# Lecture Notes: An Antibody Fv on a Factor XIII B Chain-like Target

Target, a coagulation factor XIII B chain-like protein from Colubroidea, possibly one domain of it: MKSWLPLVAAVLLWPGSSSQNACEEPEDIDFGEIVSIEKAKYLENDRVQYSCNPAYVLEGSEWIQCKGQKWTPHPPKCLAPCSITRQQLATKKLFVFGSQRKARLIQSNHNVQFQCNEGYVLVAPSVRKCFDGYMDFPLCISERGKNCSGPPRIENGDIISLSEKLYRSGSSVEFRCQTYYAMEGQNRSFCDNGTWTKVP

Starting binder, an antibody Fv with one heavy and one light variable domain: VH: EVQLVESGGGLVQPGGSLRLSCAASGFTFSDSDMHWVRQAPGKGLEWVAVVYIYVGLTNYADSVKGRFTISADTSKNTAYLQMNSLRAEDTAVYYCSRVNPRLGFALDYWGQGTLVTVSS VL: DIQMTQSPSSLSASVGDRVTITCRASQDINNNLAWYQQKPGKAPKLLIYSAYKLQSGVPSRFSGSRSGTDFTLTISSLQPEDFATYYCQQNDGDNFTYTFGQGTKVEIK

Co-folded model of the target and the binder:
């Protein structure tokens, strides 16, 4: 009697339908590693867990799962912290507000508020964000510097600030482009001890 | 000259909503830190919220956290305070104010305030 | 959060008197303290910033000082226009929060 039909159906379901659902090795990520149990072969619904190195912050999903021979979602990223050294602060005439006064390593997506040392004017804004190891520092301009004369002129743009004959150290003027031109760089120039900062 | 003009106050029932506006001029709004401070009748000043416009960071006093949302629209040089789930104790004059980094990060310019009354 | 304890809540004084108002911070805030004056129906006005620096246009009879977490506003010789309510505020910005003292009402005796 024909009892092979159930066996043939089982064979089709087990080896032919399942062996092609394996996922390739999950991708490595920079500044992190796979922390789940590693397997020689990854099958449908298997999961892989990522962890970032110390001080790095995971962005995305820490778990990925094998679905239809592909890993989903995409692997996460490990975002770098920002470093703030005592020398950088001293050179730039800055200090850090609040409980972060002594912190020297700031995690990605965290904010730091700066203040200038006495006698200096902070070029706003004072709060900066760390992102993936990158954070810019605000400029501090001496209040005790020389006044500036008339602000610099720019090609293809105009000053939109009120015109004055004399500008104190730490003051600024704002520019805008003439019609059909685009501005490169910052739209402000500051009086720094008798000299205007780089013009846009 | 720096100017801050609040608007949007009025009478509202408990559980209602209002949106306050603070129109700013005379300074670079996009680089600014803006605050809302309120004063209940016969009471002292209470800090309500801050927005650090450059980075988009906001924070709130515990008394309003979860109910109020501060925001800014740099295209209109205007800060906002969206007030939801209003309570009688939210009745106050609401001031907007600007931080001045040259003045120790103090609040050097204040609007004249807008009154919010929450009453059944 | 930083608590600011301001005292006294009110005082009565005569023109010419020396007036002292104090604030205590619940933690170190460096010199990140401002003093404001408010008259009825008006917005507050900045008097002192960075604990002891006088805002432009503020009379020299006003002064500020600091000892640790204790801050003092002094009016050396009270004038008729000085009858107002005074507030301290910490602007250290720890955890991005800010706190006012309760206020001190200075009244004519």
């Amino acid at each position: 009697m024909k009892s092979w039909l159930p066996l043939v159906a089982a064979v089709l379901l087990w080896p032919g339908s399942s062996s092609q659902n394996a996922c390739e090795e999950p991708e490595d990520i920079d500044f992190g590693e796979i922390v789940s149990i590693e397997k020689a072969k990854y099958l449908e619904n298997d999961r892989v867990q990522y962890s970032c190195n110390p001080a790095y912050v995971l962005e995305g999903s820490e778990w990925i799962q094998c679905k239809g021979q592909k890993w989903t979602p995409h692997p996460p990223k490990c975002l770098a912290p920002c470093s703030i050294t005592r020398q950088q602060l001293a050179t730039k005439k800055l200090f850090v507000f609040g409980s972060q006064r002594k912190a020297r390593l700031i995690q990605s997506n965290h904010n730091v508020q700066f203040q200038c040392n006495e006698g200096y004017v902070l070029v706003a804004p004072s709060v900066r964000k760390c992102f993936d190891g990158y954070m810019d520092f605000p400029l501090c301009i001496s209040e005790r510097g020389k006044n500036c004369s008339g602000p610099p002129r720019i090609e293809n743009g105009d000053i939109i600030s009120l015109s004055e004959k004399l500008y104190r150290s730490g003051s600024s003027v704002e520019f805008r482009c003439q019609t059909y031109y685009a501005m490169e760089g910052q739209n402000r120039s500051f009086c720094d001890n008798g000299t205007w900062t780089k013009v846009p | 000259e720096v100017q801050l003009v609040e608007s949007g106050g009025g009478l509202v029932q408990p559980g209602g909503s209002l949106r306050l506006s603070c129109a700013a001029s005379g300074f670079t709004f996009s680089d600014s830190d803006m605050h809302w401070v309120r004063q209940a009748p016969g009471k002292g000043l209470e800090w309500v919220a801050v927005v650090y416009i450059y980075v988009g960071l906001t924070n709130y006093a515990d008394s309003v956290k979860g109910r109020f949302t501060i925001s800014a629209d740099t295209s209109k040089n205007t800060a906002y305070l969206q007030m939801n789930s209003l309570r009688a104790e939210d009745t106050a004059v609401y001031y907007c104010s600007r931080v001045n980094p040259r003045l120790g990060f103090a609040l050097d310019y204040w609007g004249q305030g807008t009154l919010v009354t929450v009453s059944s | 959060d930083i608590q600011m304890t301001q005292s006294p809540s009110s005082l009565s004084a005569s023109v010419g008197d020396r007036v002292t108002i104090t604030c205590r911070a619940s933690q170190d805030i460096n010199n990140n303290l401002a003093w404001y004056q408010q008259k009825p129906g008006k917005a507050p006005k900045l008097l002192i910033y960075s604990a002891y620096k006088l805002q432009s246009g503020v009379p020299s009879r006003f002064s500020g000082s600091r000892s640790g977490t204790d801050f003092t506003l002094t009016i050396s010789s009270l004038q008729p226009e000085d009858f107002a309510t005074y507030y301290c505020q910490q602007n250290d910005g720890d955890n991005f929060t800010y706190t006012f003292g309760q206020g001190t009402k200075v009244e004519i005796k």

The prefixes H: and L: mark the binder's heavy and light chains, and target residues are called target residues. Numbering runs sequentially along each chain, so it does not follow a standard antibody scheme. The structures and the direction of every binding change here are computed predictions; none has been confirmed by measurement.

## The site at the start

The target offers a mixed surface. Greasy side chains (F97, V121, A124, P125, V127) lie among polar ones (N111, Q113, Q115, S126) and charged ones (R101, E118, R128, E143).

In the starting model, the heavy chain covers much of the greasy part. H:D31 sits against target A124, H:Y52 against V127, H:Y54 against P125, H:V55 against V127 and R128, and H:L57 against N111. In the third heavy loop, H:F105 rests on target F97, Q115 and S126, while H:R102 touches V121 and pairs with the acidic E143. The light chain adds L:K53, paired with target E118, L:D94, bonded to S99, and L:F96, against N111.

Each trial below makes one substitution in the working design, which is the best design so far.

## The third light loop and the first heavy loop

Trial 1 is L:D92->E. The binding call for it against the target is a predicted loss, so the working design stays as it is. L:D92 lies in CDR-L3, where its negative charge forms a salt bridge with target R101. Glutamate keeps that charge on a longer side chain, yet the model finds no placement for it that can be trusted. Since charge is conserved, the likelier problem is the extra length, though this is only an inference.

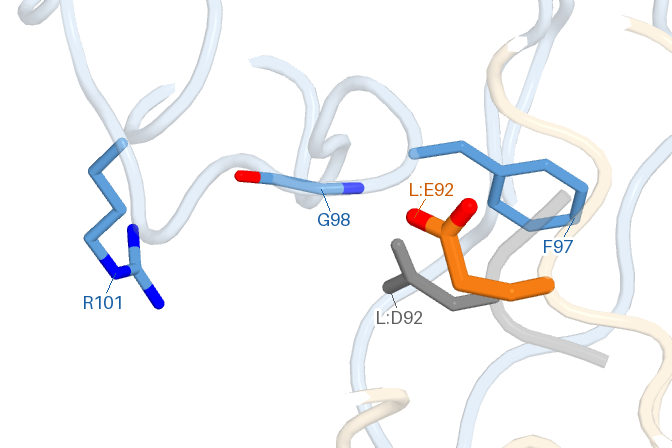
L:D92->E in close-up, with the old side chain gray, the new one orange and target residues F97, G98 and R101 blue. Each close-up shows one of several predicted models, with close polar atoms joined by dashes; only those that persist from model to model count as bonds in the text.

Trial 2 is H:D33->F. Should it be made, recognition of the target is predicted to deteriorate, and the working design is kept. H:D33, in CDR-H1, makes only light contact with target Q113 and S126. Phenylalanine replaces a small charged group with a large aromatic one, and its position at the interface is not reliably modelled. Bulk and greasiness beside two polar residues may be what fails here.

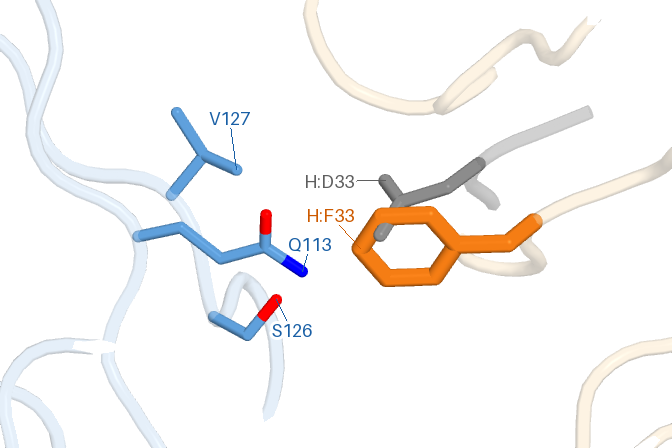
H:D33->F in close-up, with target residues Q113, S126 and V127.

Trial 3 is L:F96->S. The prediction is binding weakened relative to the working design, which therefore does not change. L:F96, in CDR-L3, lays its ring against target N111. Serine is small and polar, and the model does not settle on a dependable pose for it. The plainest inference is that serine is too small to replace the surface the ring covered.

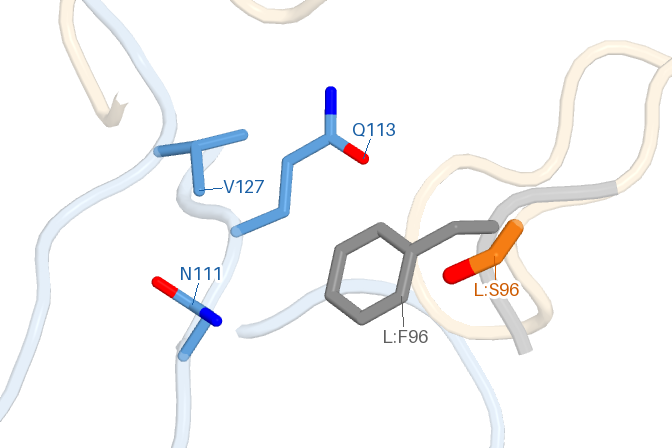
L:F96->S in close-up, the variant laid onto the earlier design's pose, with target residues N111, Q113 and V127.

## The third and second heavy loops

Trial 4 is H:G104->N. The binding call is a predicted gain, and the substitution is carried forward. H:G104, in CDR-H3, has no side chain and only grazes target Q115. Asparagine grazes both F97 and Q115, adding a polar group beside a polar target residue. Contacts also appear elsewhere: H:T28 hydrogen-bonds to target E174, H:V55 reaches P125, and L:D28 pairs with R101. The new side chain's own contacts are slight, so the gain may owe something to these wider changes.

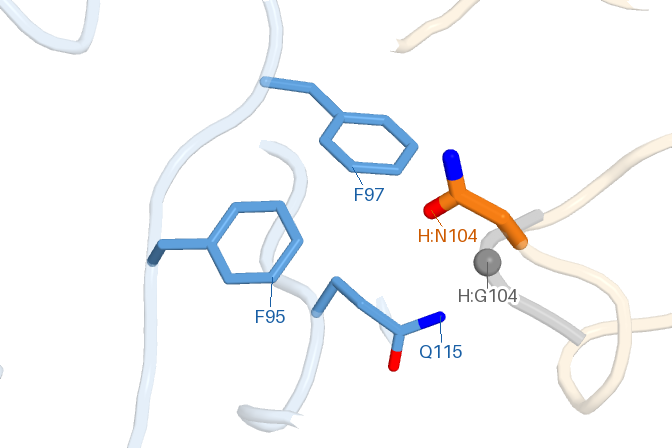
H:G104->N in close-up, with target residues F95, F97 and Q115.

Trial 5 is H:L57->Q. Should it be made, recognition is predicted to deteriorate, so leucine stays in the working design. H:L57, in CDR-H2, packs against target N111. Glutamine is of similar size but polar, and its modelled placement is too uncertain to read contacts from. Lost greasy character is a reasonable inference, even though the neighbor named here is itself polar.

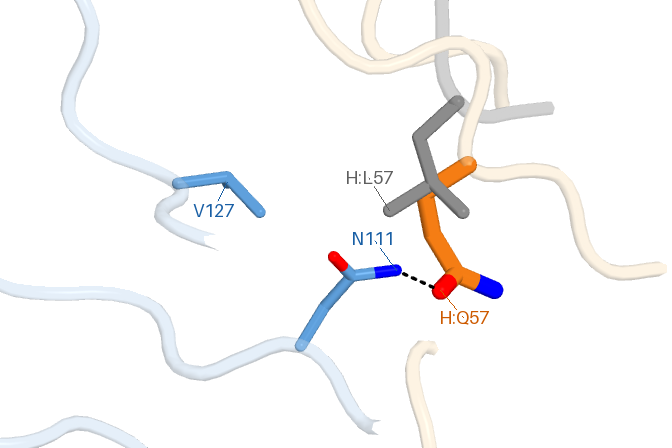
H:L57->Q in close-up, with target residues N111 and V127.

Trial 6 is H:F105->W. Binding is predicted to be far weaker than in the working design, which is retained. H:F105, in CDR-H3, lies against target F97, Q115 and S126. Tryptophan is also aromatic but larger, and no trustworthy pose emerges. Keeping an aromatic ring is evidently not enough for the model; the added size may be the trouble.

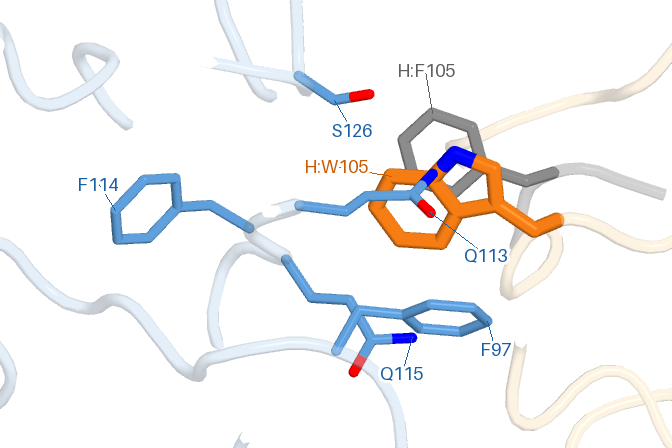
H:F105->W in close-up, with target residues F97, Q113, F114, Q115 and S126.

Trial 7 is H:F105->I. The binding call is again a predicted loss, and phenylalanine remains. The starting contacts are the same three: target F97, Q115 and S126. Isoleucine is smaller than phenylalanine and not aromatic, but it is still greasy, and the model cannot place it with confidence. Size alone therefore does not explain this position, since a larger and a smaller greasy side chain both do worse.

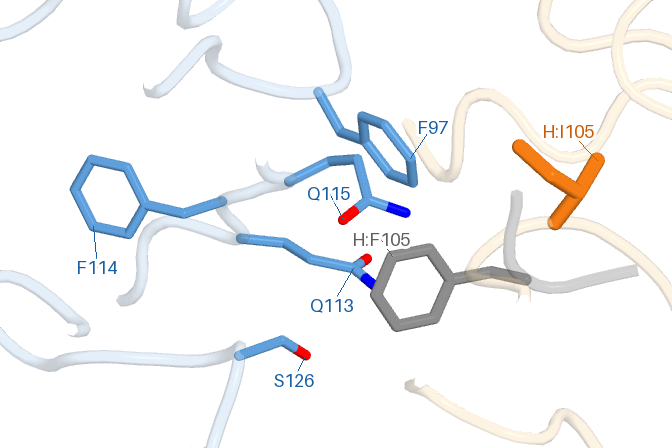
H:F105->I in close-up, the variant laid onto the earlier design's pose, with target residues F97, Q113, F114, Q115 and S126.

## The third light loop, from its center to its end

Trial 8 is L:N91->W. Should it be made, recognition of the target is predicted to improve, and tryptophan joins the working design. L:N91, in CDR-L3, just reaches target F97. Tryptophan packs against F97, Q113 and Q115, so a broad aromatic surface replaces a small polar group, which plausibly drives the gain.

The binder also shifts on the target. H:D31 now meets P125, and H:V55 packs against R128 while its backbone hydrogen-bonds to K129. In exchange, H:T28 gives up its hydrogen bonds to E174 and R188, and H:V55 leaves P125.

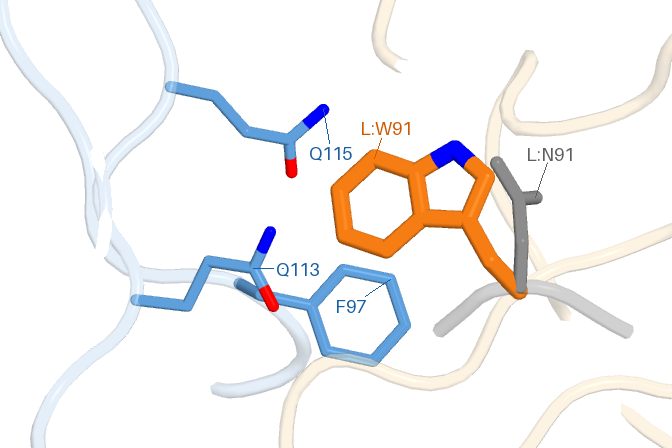
L:N91->W in close-up, with target residues F97, Q113 and Q115.

Trial 9 is L:F96->L. The prediction is binding weakened by a wide margin relative to the working design, so phenylalanine stays. In the current pose, L:F96 packs against both target N111 and V127. Leucine is greasy but has no ring, and its pose cannot be relied on. Together with the serine trial, this suggests that the aromatic ring itself matters, beyond simple greasiness.

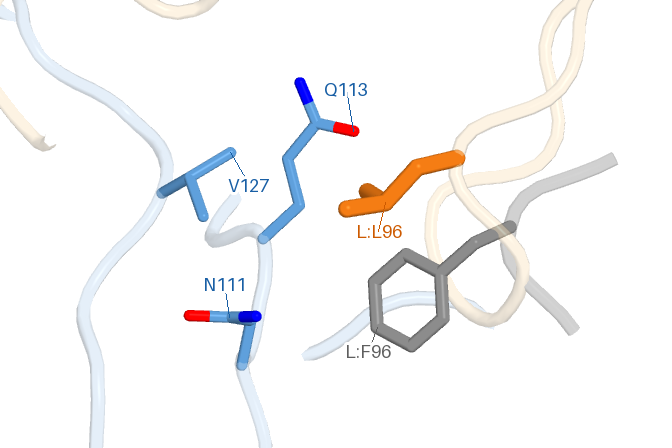
L:F96->L in close-up, with target residues N111, Q113 and V127.

## The second and third heavy loops again

Trial 10 is H:Y54->W. The binding call is a large predicted loss, and tyrosine is kept. H:Y54, in CDR-H2, packs against target P125 and R128 and hydrogen-bonds to D136. Tryptophan holds on to P125 only. It is aromatic too but lacks tyrosine's hydroxyl group, so the missing polar contact with D136 is a likely part of the cost.

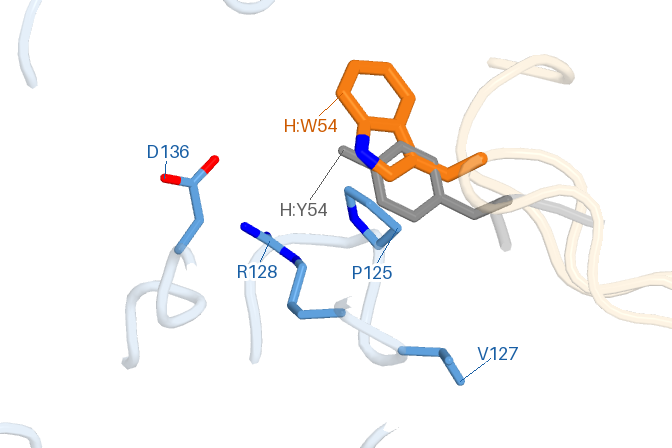
H:Y54->W in close-up, with target residues P125, V127, R128 and D136.

Trial 11 is H:N104->T, made at the asparagine introduced earlier. Should it be made, recognition is predicted to deteriorate, so asparagine remains. In the working design, H:N104 hydrogen-bonds to target Q115. Threonine makes no lasting contact with the target, and L:D94 also loses its packing against F97. Threonine is polar as well, so polarity alone is not sufficient; its shorter, branched side chain may not serve Q115 as asparagine does.

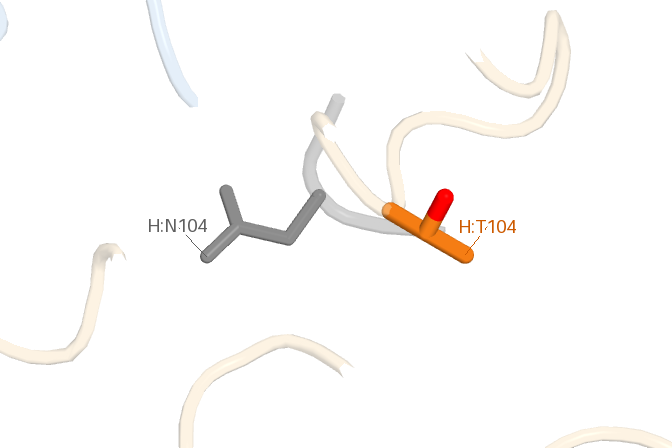
H:N104->T in close-up, the old binder laid onto the new pose, with no target residue close enough to be drawn.

Trial 12 is H:R102->L. Binding is predicted to be weaker than in the working design, which keeps its arginine. H:R102, in CDR-H3, packs against target V121, and leucine does the same. The listed contacts therefore do not explain the loss. Leucine does remove a positive charge, which paired with target E143 in the starting model, but that pairing is not listed in the current pose.

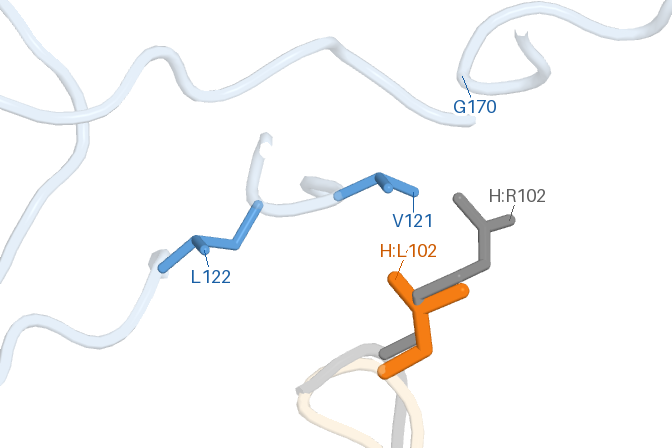
H:R102->L in close-up, with target residues V121, L122 and G170.

Trial 13 is H:F105->N. The binding call is a predicted gain, and asparagine enters the working design. H:F105 now packs against target Q115 and S126, whereas asparagine only brushes Q113 and S126. The gain thus comes despite less contact at the position itself.

Around target F97 the light chain rearranges: L:D28 and L:N30 move onto it, while L:N32 and L:W91 move off. The side chain of L:D94 gains a hydrogen bond to the backbone of S99, and the backbone bond from H:V55 to K129 disappears. One inference fits all three variants at 105: a small polar side chain suits these polar neighbors better than a greasy one. The tryptophan and isoleucine trials, however, were made before L:W91 was present.

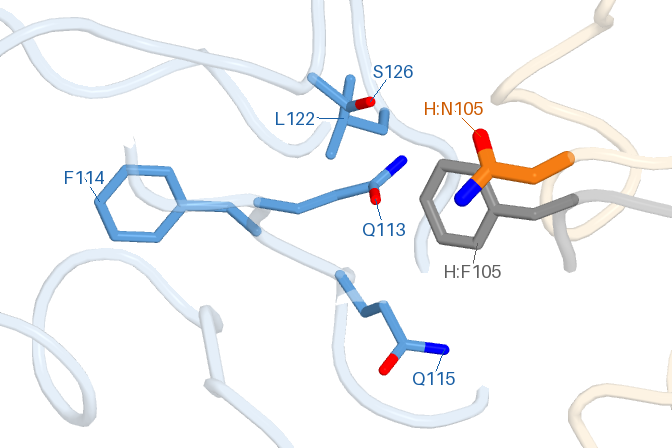
H:F105->N in close-up, with target residues Q113, F114, Q115, L122 and S126.

Trial 14 is L:G93->L. Should it be made, recognition is predicted to deteriorate badly, so glycine stays. L:G93, in CDR-L3, scarcely meets target Q113. Leucine packs against both Q113 and Q115, so here more contact accompanies a much worse prediction. A bulky greasy group against two polar glutamines may be a poor match, but the contacts alone do not settle it.

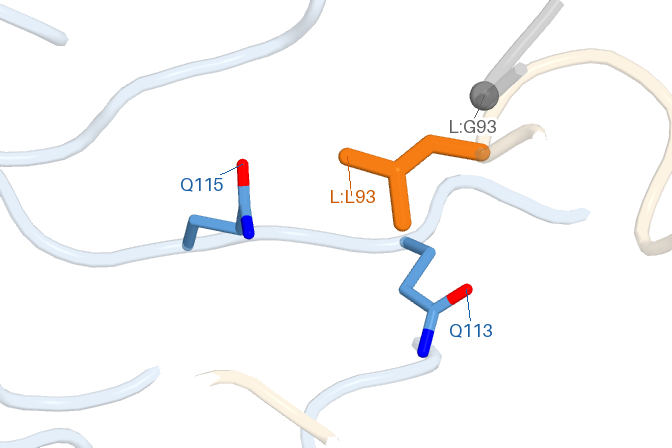
L:G93->L in close-up, with target residues Q113 and Q115.

## The final design

The best design carries H:G104->N, L:N91->W and H:F105->N, and is predicted to bind far better than the start. Its modelled interface is only moderately confident.

Final binder: VH: EVQLVESGGGLVQPGGSLRLSCAASGFTFSDSDMHWVRQAPGKGLEWVAVVYIYVGLTNYADSVKGRFTISADTSKNTAYLQMNSLRAEDTAVYYCSRVNPRLNNALDYWGQGTLVTVSS VL: DIQMTQSPSSLSASVGDRVTITCRASQDINNNLAWYQQKPGKAPKLLIYSAYKLQSGVPSRFSGSRSGTDFTLTISSLQPEDFATYYCQQWDGDNFTYTFGQGTKVEIK

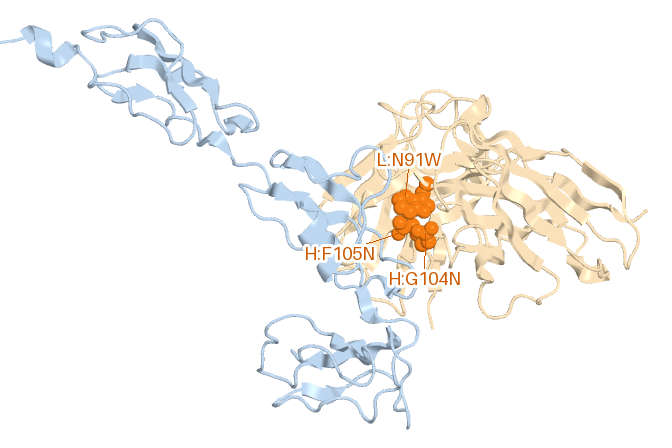
The whole final complex, target pale blue and binder pale orange, with the side chains that differ from the start as orange spheres.

## What this target wants from a binder

The predictions favor a greasy and aromatic heavy-chain patch over target P125, V127 and R128. H:Y54 should stay tyrosine, combining a ring with a polar contact to D136, and H:L57 should stay greasy beside N111. On the light chain, L:F96 should keep its aromatic ring against N111 and V127; neither serine nor leucine replaces it. L:W91 offers a broad aromatic surface to Q113 and Q115.

Around those glutamines, the third heavy loop does better with asparagine. At H:104 it bonds to Q115, and threonine is a poorer substitute. At H:105 asparagine is favored over phenylalanine, while tryptophan and isoleucine fared worse than phenylalanine in an earlier background. H:R102 is best left as arginine, for reasons the contacts leave open.

Charge needs care too. L:D92 is sensitive even to a longer acid, and H:D33 does not welcome a large aromatic. L:K53 and L:D94, which contact E118 and S99 in the final model, were never varied, so their importance is untested. Finally, avoid filling space for its own sake: leucine at L:G93 gains contacts and is still predicted to bind far worse.